Researcher: The starting design is an 89-residue minibinder against a YtxH domain-containing protein.

Target sequence: MNNKGKGLLALLGLAGGAFAFWKYKNMTPEEKQNLKDKANETGRKIKEKAGEVEDTISEKYDQLKNAAKREANDLAN

Starting binder: SSEEDIREFAKFTLFSGKLLERLTEYMEERGIDATIENISEFLENITYEEFEKIASKVAKEIGDDSLEEYVPIYFYIFREMFSMLAALQ

Backbone model:
């Protein structure tokens, strides 16, 4: 990752941490207690959602597709 | 007190930064360039279980197991944040 990417990631890390701090301070004890189960439920729903082609996928998908092609080619050979 | 709040804030931001760093390293080891769009898509497709495994390693690296309590918060915050950033591009 180049220097511009590292700087951006550092800023996003700071923003993410600040939002997480604020959210945690504003959660009820019950919400905190149930948070892990809610995250697990959300993660399962992500796996179950039907794939739909989004308009933004075509060009940006190429980077992921090239990485997946490389691994698929290794498995086929 | 303000000192304890500052210390807690520092923990949240340190954990956040290291977690993002480790997440992007995990992606790059698999040939996925760590762009905003790719991070967003990765976060939308990763299970909480795999996310938690990455985050637990970071908590151990920092040496503060209490950080594991916050992992579900980061799962939602990172997904929301990167989804919003990707939509702006």
């Amino acid at each position: 990752m180049n220097n511009k990417g590292k700087g951006l990631l550092a800023l996003l890390g700071l923003a993410g941490g600040a939002f997480a701090f604020w959210k945690y301070k504003n959660m009820t004890p019950e919400e905190k207690q149930n948070l892990k189960d809610k995250a697990n439920e959300t993660g399962r729903k992500i796996k179950e959602k039907a794939g739909e082609v989004e308009d933004t996928i075509s060009e940006k998908y190429d980077q992921l597709k090239n990485a997946a092609k490389r691994e698929a080619n290794d498995l086929a050979n | 007190s303000s000192e304890e709040d500052i210390r807690e804030f520092a923990k949240f931001t340190l954990f956040s930064g290291k977690l993002l760093e480790r997440l992007t390293e995990y992606m790059e080891e698999r040939g996925i360039d760590a762009t905003i769009e790719n991070i967003s898509e990765f976060l939308e497709n990763i299970t909480y279980e795999e996310f938690e495994k990455i985050a637990s390693k970071v908590a151990k690296e920092i040496g503060d197991d209490s950080l594991e309590e916050y992992v579900p918060i980061y799962f939602y915050i990172f997904r929301e944040m990167f989804s919003m950033l990707a939509a702006l591009q």

How does it sit?

Modeller: All structures and binding outcomes here are computed predictions, not assay results. The binder lies against a largely helical target, mainly using helices 1 and 4. Helix 1 follows the target's nonpolar, glycine-rich stretch from Leu9 to Tyr24 and forms salt bridges with its Lys25. Helix 4 shares that stretch and also reaches target Leu35 through Thr42.

Researcher: I'm worried F9Y+F75G might wreck binding. Should I be?

Modeller: Binding is predicted to worsen, yes. Binder Tyr9 keeps phenylalanine's contacts with target Ala18 and Phe21, but Gly75 gives up target Ala39 and Thr42, and the pose shifts. Glycine may also loosen the helix, though neither mutation is isolated.

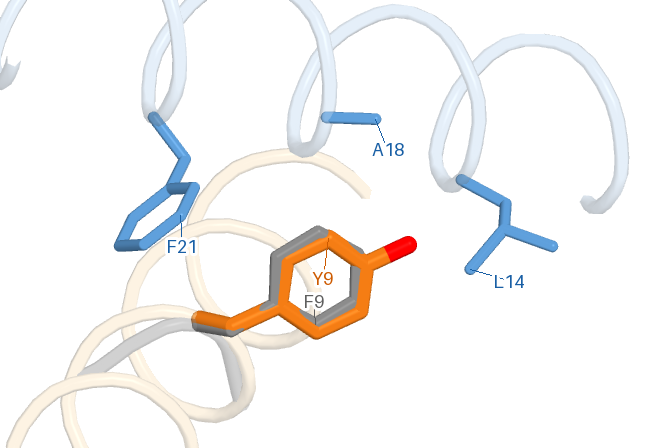
F9Y near target Leu14, Ala18 and Phe21, with the old binder laid onto the new pose (old side chain gray, new orange, target blue). In every panel, a dashed line is a polar contact in that particular model; the description keeps to bonds found in a majority of the models.

Researcher: Evaluate I36F+I39W+I73E against the starting design.

Modeller: It probably underperforms badly, and no reliable pose emerges. Binder Ile36 and Ile39 originally sit by target Leu8 and Leu9, and binder Ile73 against target Ala20, Tyr24 and Leu35. Added bulk or a buried charge could be responsible.

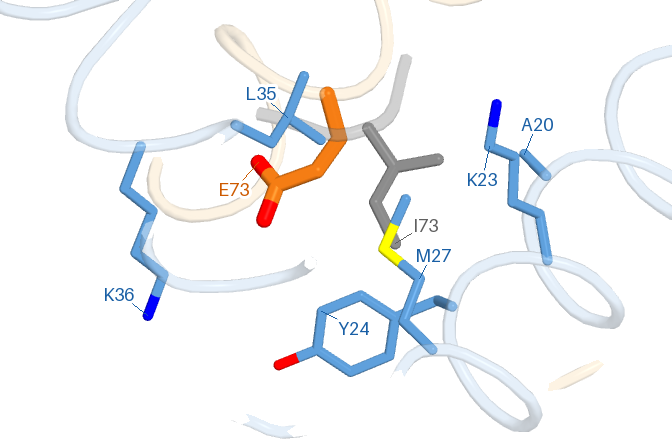
I73E among target Ala20, Tyr24 and Leu35.

Researcher: What happens when the binder carries F12V?

Modeller: Binding probably stays level. Valine keeps target Phe21 and trades Ala20 and Tyr24 for Gly17. Binder Tyr70 picks up target Ala20, perhaps compensating.

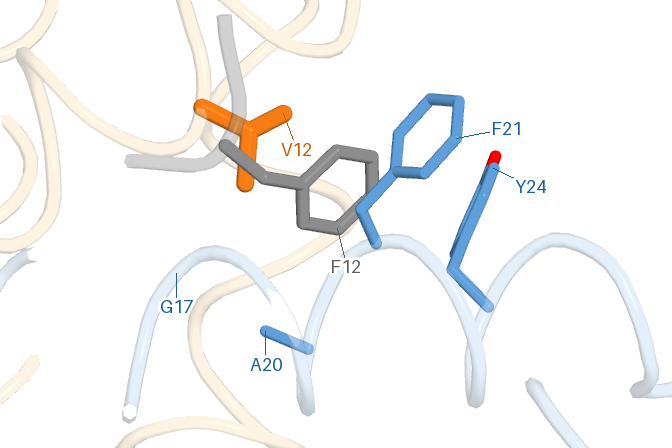
F12V beside target Gly17, Ala20, Phe21 and Tyr24.

Researcher: Should I worry about E8L+E52F?

Modeller: No, it should enhance binding, and it becomes the current lead. Binder Leu8 sacrifices a salt bridge to target Lys25 but touches Tyr24 as well as Phe21. On binder helix 3, Phe52 replaces an unengaged glutamate and covers target Ala39, Thr42, Gly43 and Ile46. The pose shifts, and extra nonpolar burial at either site may explain the gain.

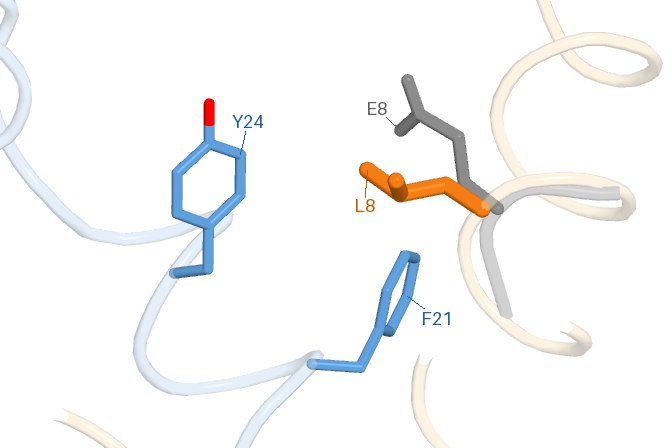
E8L beside target Phe21 and Tyr24, with the old binder laid onto the new pose.

Researcher: How does F12I+L85F compare with the current lead?

Modeller: It probably falls far short, with no dependable pose. In the lead, binder Phe12 meets target Ala20, Phe21 and Tyr24, while binder Leu85 meets target Leu12. The earlier tolerance of valine at position 12 casts some suspicion on the larger Phe85, without settling it.

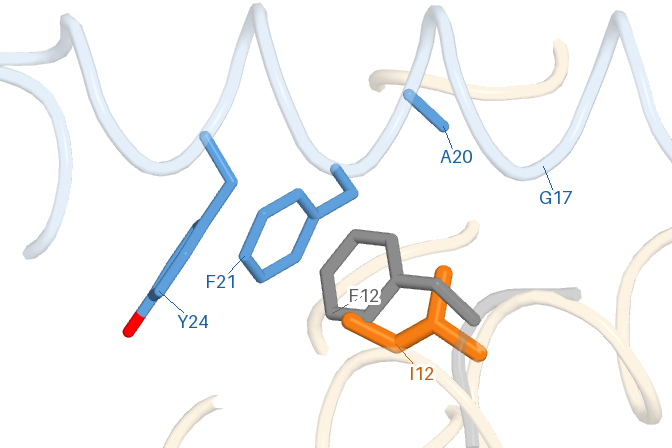
F12I near target Ala20, Phe21 and Tyr24, with the variant laid onto the earlier pose.

Researcher: What does S16T+E69S do to binding?

Modeller: It probably deteriorates sharply. Binder Ser16 hydrogen-bonds to the backbone of target Gly13 and Gly17, whereas threonine only rests against that surface. Glycines let helices approach closely, so an extra methyl may not fit. However, binder Ser69 also loses most of glutamate's contact with target Lys36.

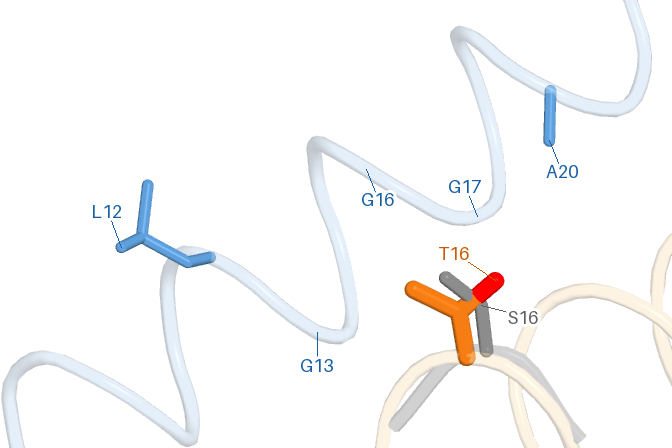
S16T facing target Gly13, Gly16 and Gly17, with the old binder laid onto the new pose.

Researcher: Could Y48R+E49R ruin binding?

Modeller: No, the prediction is essentially unchanged. Binder Arg48 swaps packing against target Lys38 and Thr42 for a like charge near that lysine. Binder Arg49 keeps target Ile46 but loses the salt bridge to target Lys49. These contacts don't explain the tolerance.

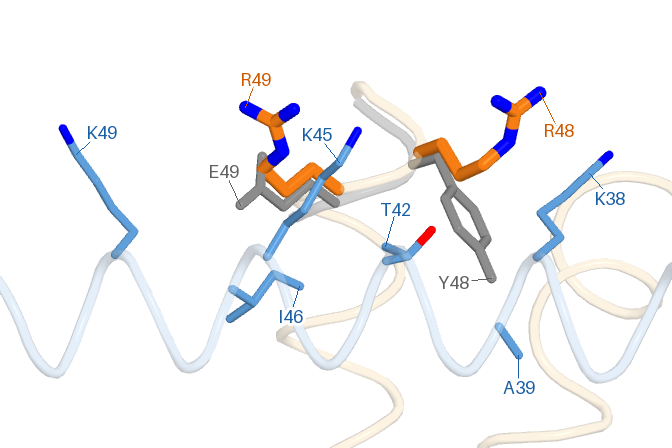
Y48R+E49R near target Lys38, Thr42, Ile46 and Lys49.

Researcher: Weigh T13L+Y76E against the current lead.

Modeller: It probably outperforms the lead, and both mutations carry forward. Binder Leu13 adds target Ala18 to threonine's contacts with Leu14 and Gly17. Binder Tyr76 by now only leans on target Lys23, and glutamate adds a salt bridge there. Better nonpolar coverage, charge pairing or both could help.

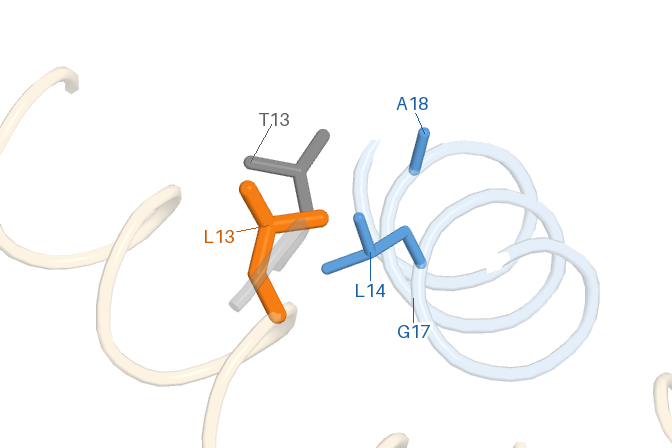
T13L against target Leu14, Gly17 and Ala18.

Researcher: What happens with L13F+M81I?

Modeller: Binding probably weakens. Binder Phe13 reaches nothing beyond leucine's partners. Binder Ile81 touches target Phe19 instead of Leu12 and Gly16, suggesting that flexible methionine fits there better, though the new ring could also crowd the interface.

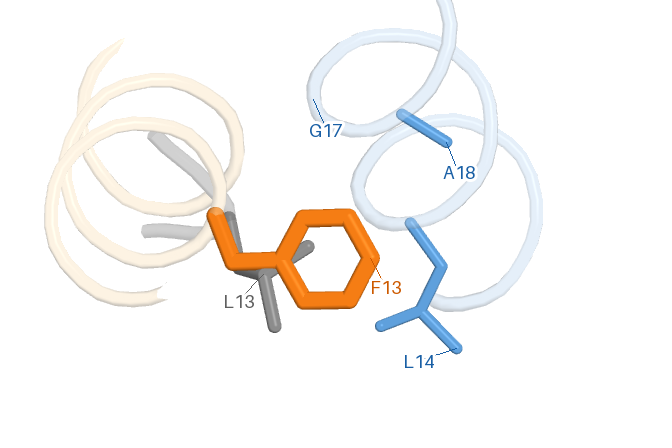
L13F against target Leu14, Gly17 and Ala18.

Researcher: Is Y48F cause for concern?

Modeller: No, it is expected to strengthen binding and joins the lead. Either ring lies against target Lys38 and Thr42, but binder Glu49 now regains target Ile46 and forms a salt bridge with target Lys49. Removing the hydroxyl may let helix 3 settle better.

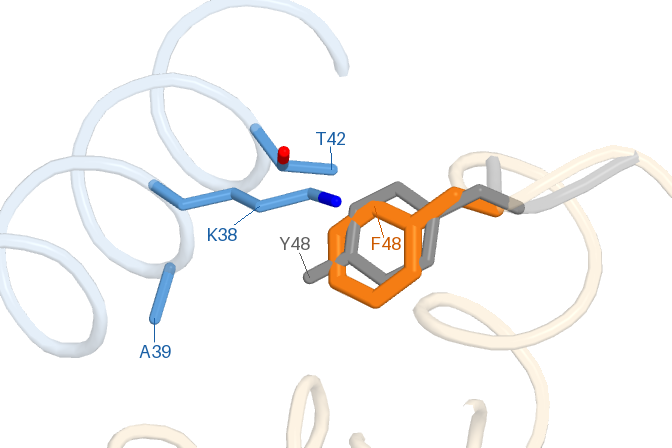
Y48F beside target Lys38, Ala39 and Thr42.

Researcher: Evaluate A34P+F48D+I77T against that lead.

Modeller: It probably matches it, so the lead stands. Binder Pro34 firms up a glancing contact with target Met1, and binder Asp48 exchanges ring packing for a salt bridge to target Lys38. Binder Thr77 retains isoleucine's partners, target Gly16, Phe19 and Ala20. Gains and losses might cancel.

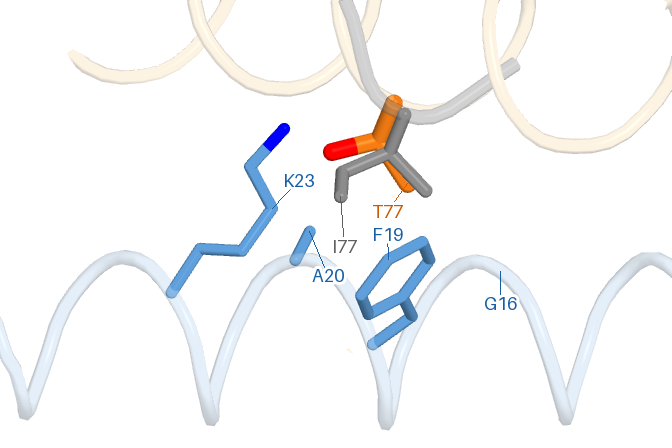
I77T near target Gly16, Phe19 and Ala20.

Researcher: How does binding respond to F12L+F52A?

Modeller: It probably declines. Binder Leu12 loses target Tyr24, while binder Ala52 merely grazes target Thr42 and Ile46. Since a smaller residue is tolerated earlier at position 12, uncovering the patch under position 52 seems the likelier cause.

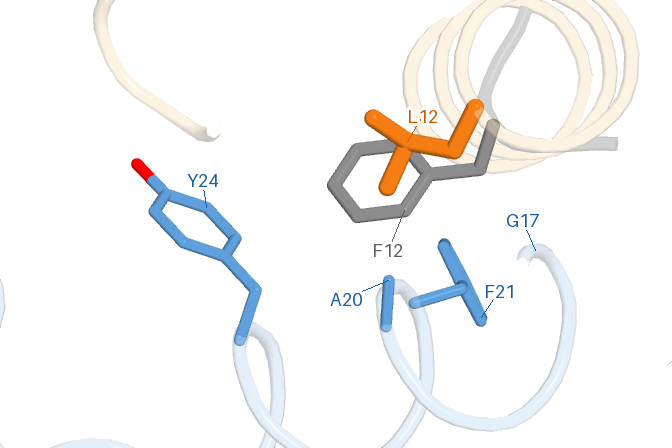
F12L beside target Ala20, Phe21 and Tyr24.

Researcher: I'm worried about F48D+F52M+I73L. Should I be?

Modeller: No, this variant should bind better, and it becomes the current lead. Binder Asp48 again replaces packing with a salt bridge to target Lys38. Binder Met52 still covers target Ala39, Thr42 and Ile46, and binder Leu73 keeps target Ala20, Lys23, Tyr24, Met27 and Leu35. Charge pairing or subtler fit may help, but no single mutation can take credit.

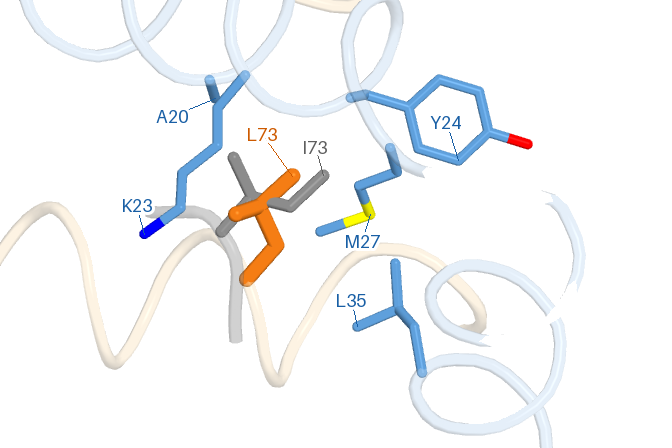
I73L among target Ala20, Lys23, Tyr24, Met27 and Leu35.

Researcher: How does L73H+I77L measure up?

Modeller: It probably does far worse than the lead. Binder His73 hydrogen-bonds to the backbone of target Ala20 but loses Tyr24, and binder Glu76 loses its salt bridge to target Lys23. Binder Leu77 keeps the same partners. A polar ring plausibly suits this greasy pocket poorly, even with a hydrogen bond.

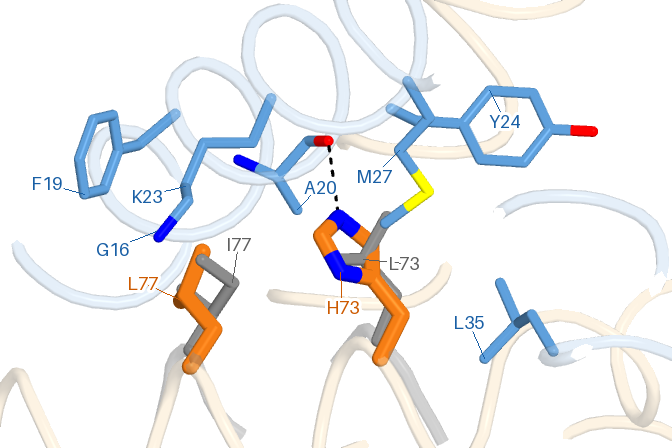
L73H+I77L near target Phe19, Ala20, Lys23 and Tyr24.

Researcher: What if the binder carries F9L+Y26F?

Modeller: Binding probably holds steady. Binder Leu9 loses target Ala18 but keeps Phe21, which may suffice. Neither ring at binder position 26 makes lasting contact.

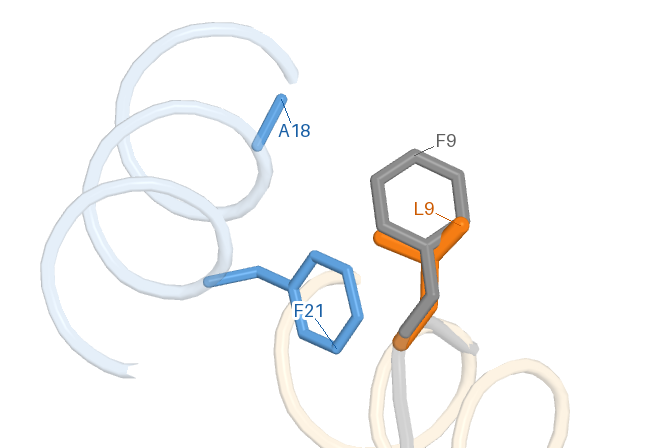
F9L beside target Ala18 and Phe21.

Researcher: Might Y26I+R30K+I32M damage binding?

Modeller: No, it seems to leave predicted binding alone. These previously unengaged positions now reach the target: binder Ile26 brushes target Ile57, while binder Lys30 and Met32 meet target Ser58 and Tyr61, respectively. Such peripheral contacts apparently add little.

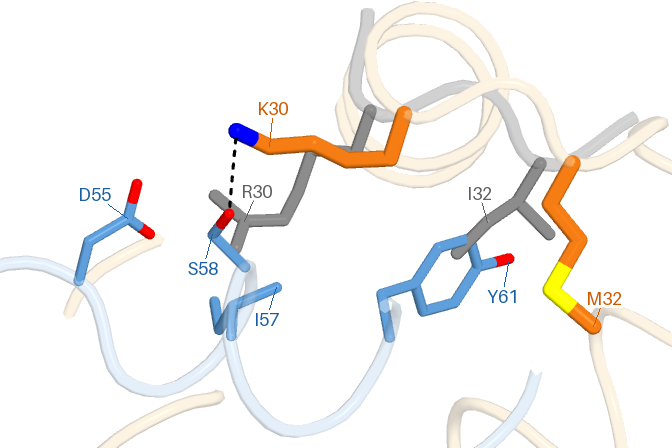
R30K+I32M near target Ile57, Ser58 and Tyr61.

Researcher: Assess P72V against the current lead.

Modeller: It probably underperforms. Valine touches target Leu35, Lys38 and Ala39 just as proline does, so the contacts offer no explanation. Proline's restricted backbone may help shape this part of helix 4.

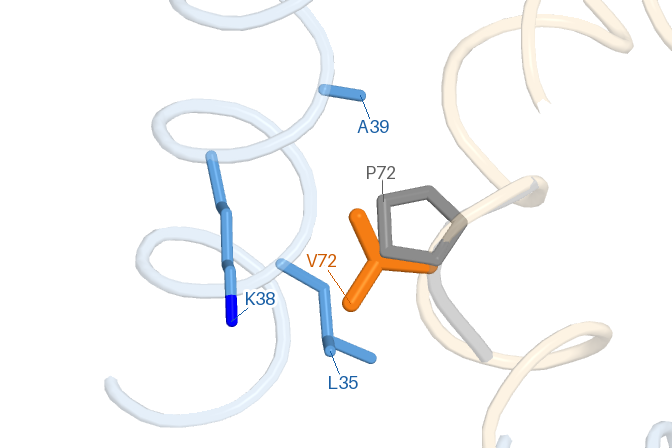
P72V against target Leu35, Lys38 and Ala39.

Researcher: Which design is best overall?

Modeller: The one carrying E8L+T13L+Y48D+E52M+I73L+Y76E. It is predicted to bind far better than the start, with a confidently modelled interface.

Its sequence is: SSEEDIRLFAKFLLFSGKLLERLTEYMEERGIDATIENISEFLENITDEEFMKIASKVAKEIGDDSLEEYVPLYFEIFREMFSMLAALQ

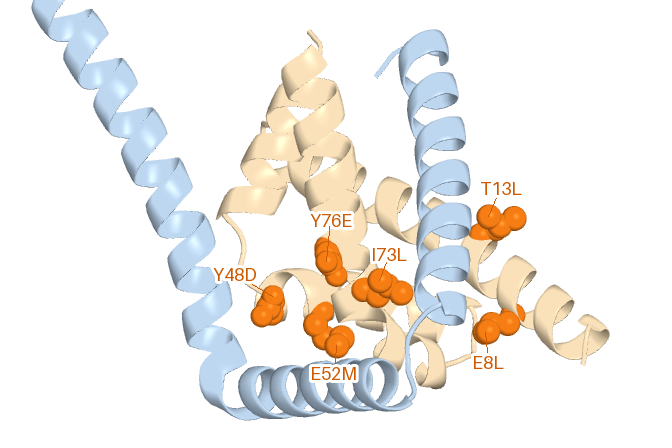
The final complex, with the target pale blue, the binder pale orange and side chains that differ from the start as orange spheres.

Researcher: What does this target want from a binder?

Modeller: The predictions favor a close nonpolar fit edged with acidic residues, although most mutations come in groups, so individual preferences are inferred. On binder helix 1, that means leucines at 8 and 13 against the target's aromatic and aliphatic residues, with a small Ser16 bonding to the glycine backbone. Binder positions 9 and 12 can accept some smaller nonpolar side chains.

Further along the binder, the predictions favor a sizeable hydrophobic residue at 52, proline at 72, an aliphatic residue at 73, and keeping Met81 and Leu85 against target Leu12. Binder Asp5, Asp48, Glu49 and Glu76 pair with target Lys25, Lys38, Lys45 and Lys23, respectively.

They argue against polar or charged residues at binder position 73, extra bulk at 16 or 85, and stripping the side chains at 52 or 75.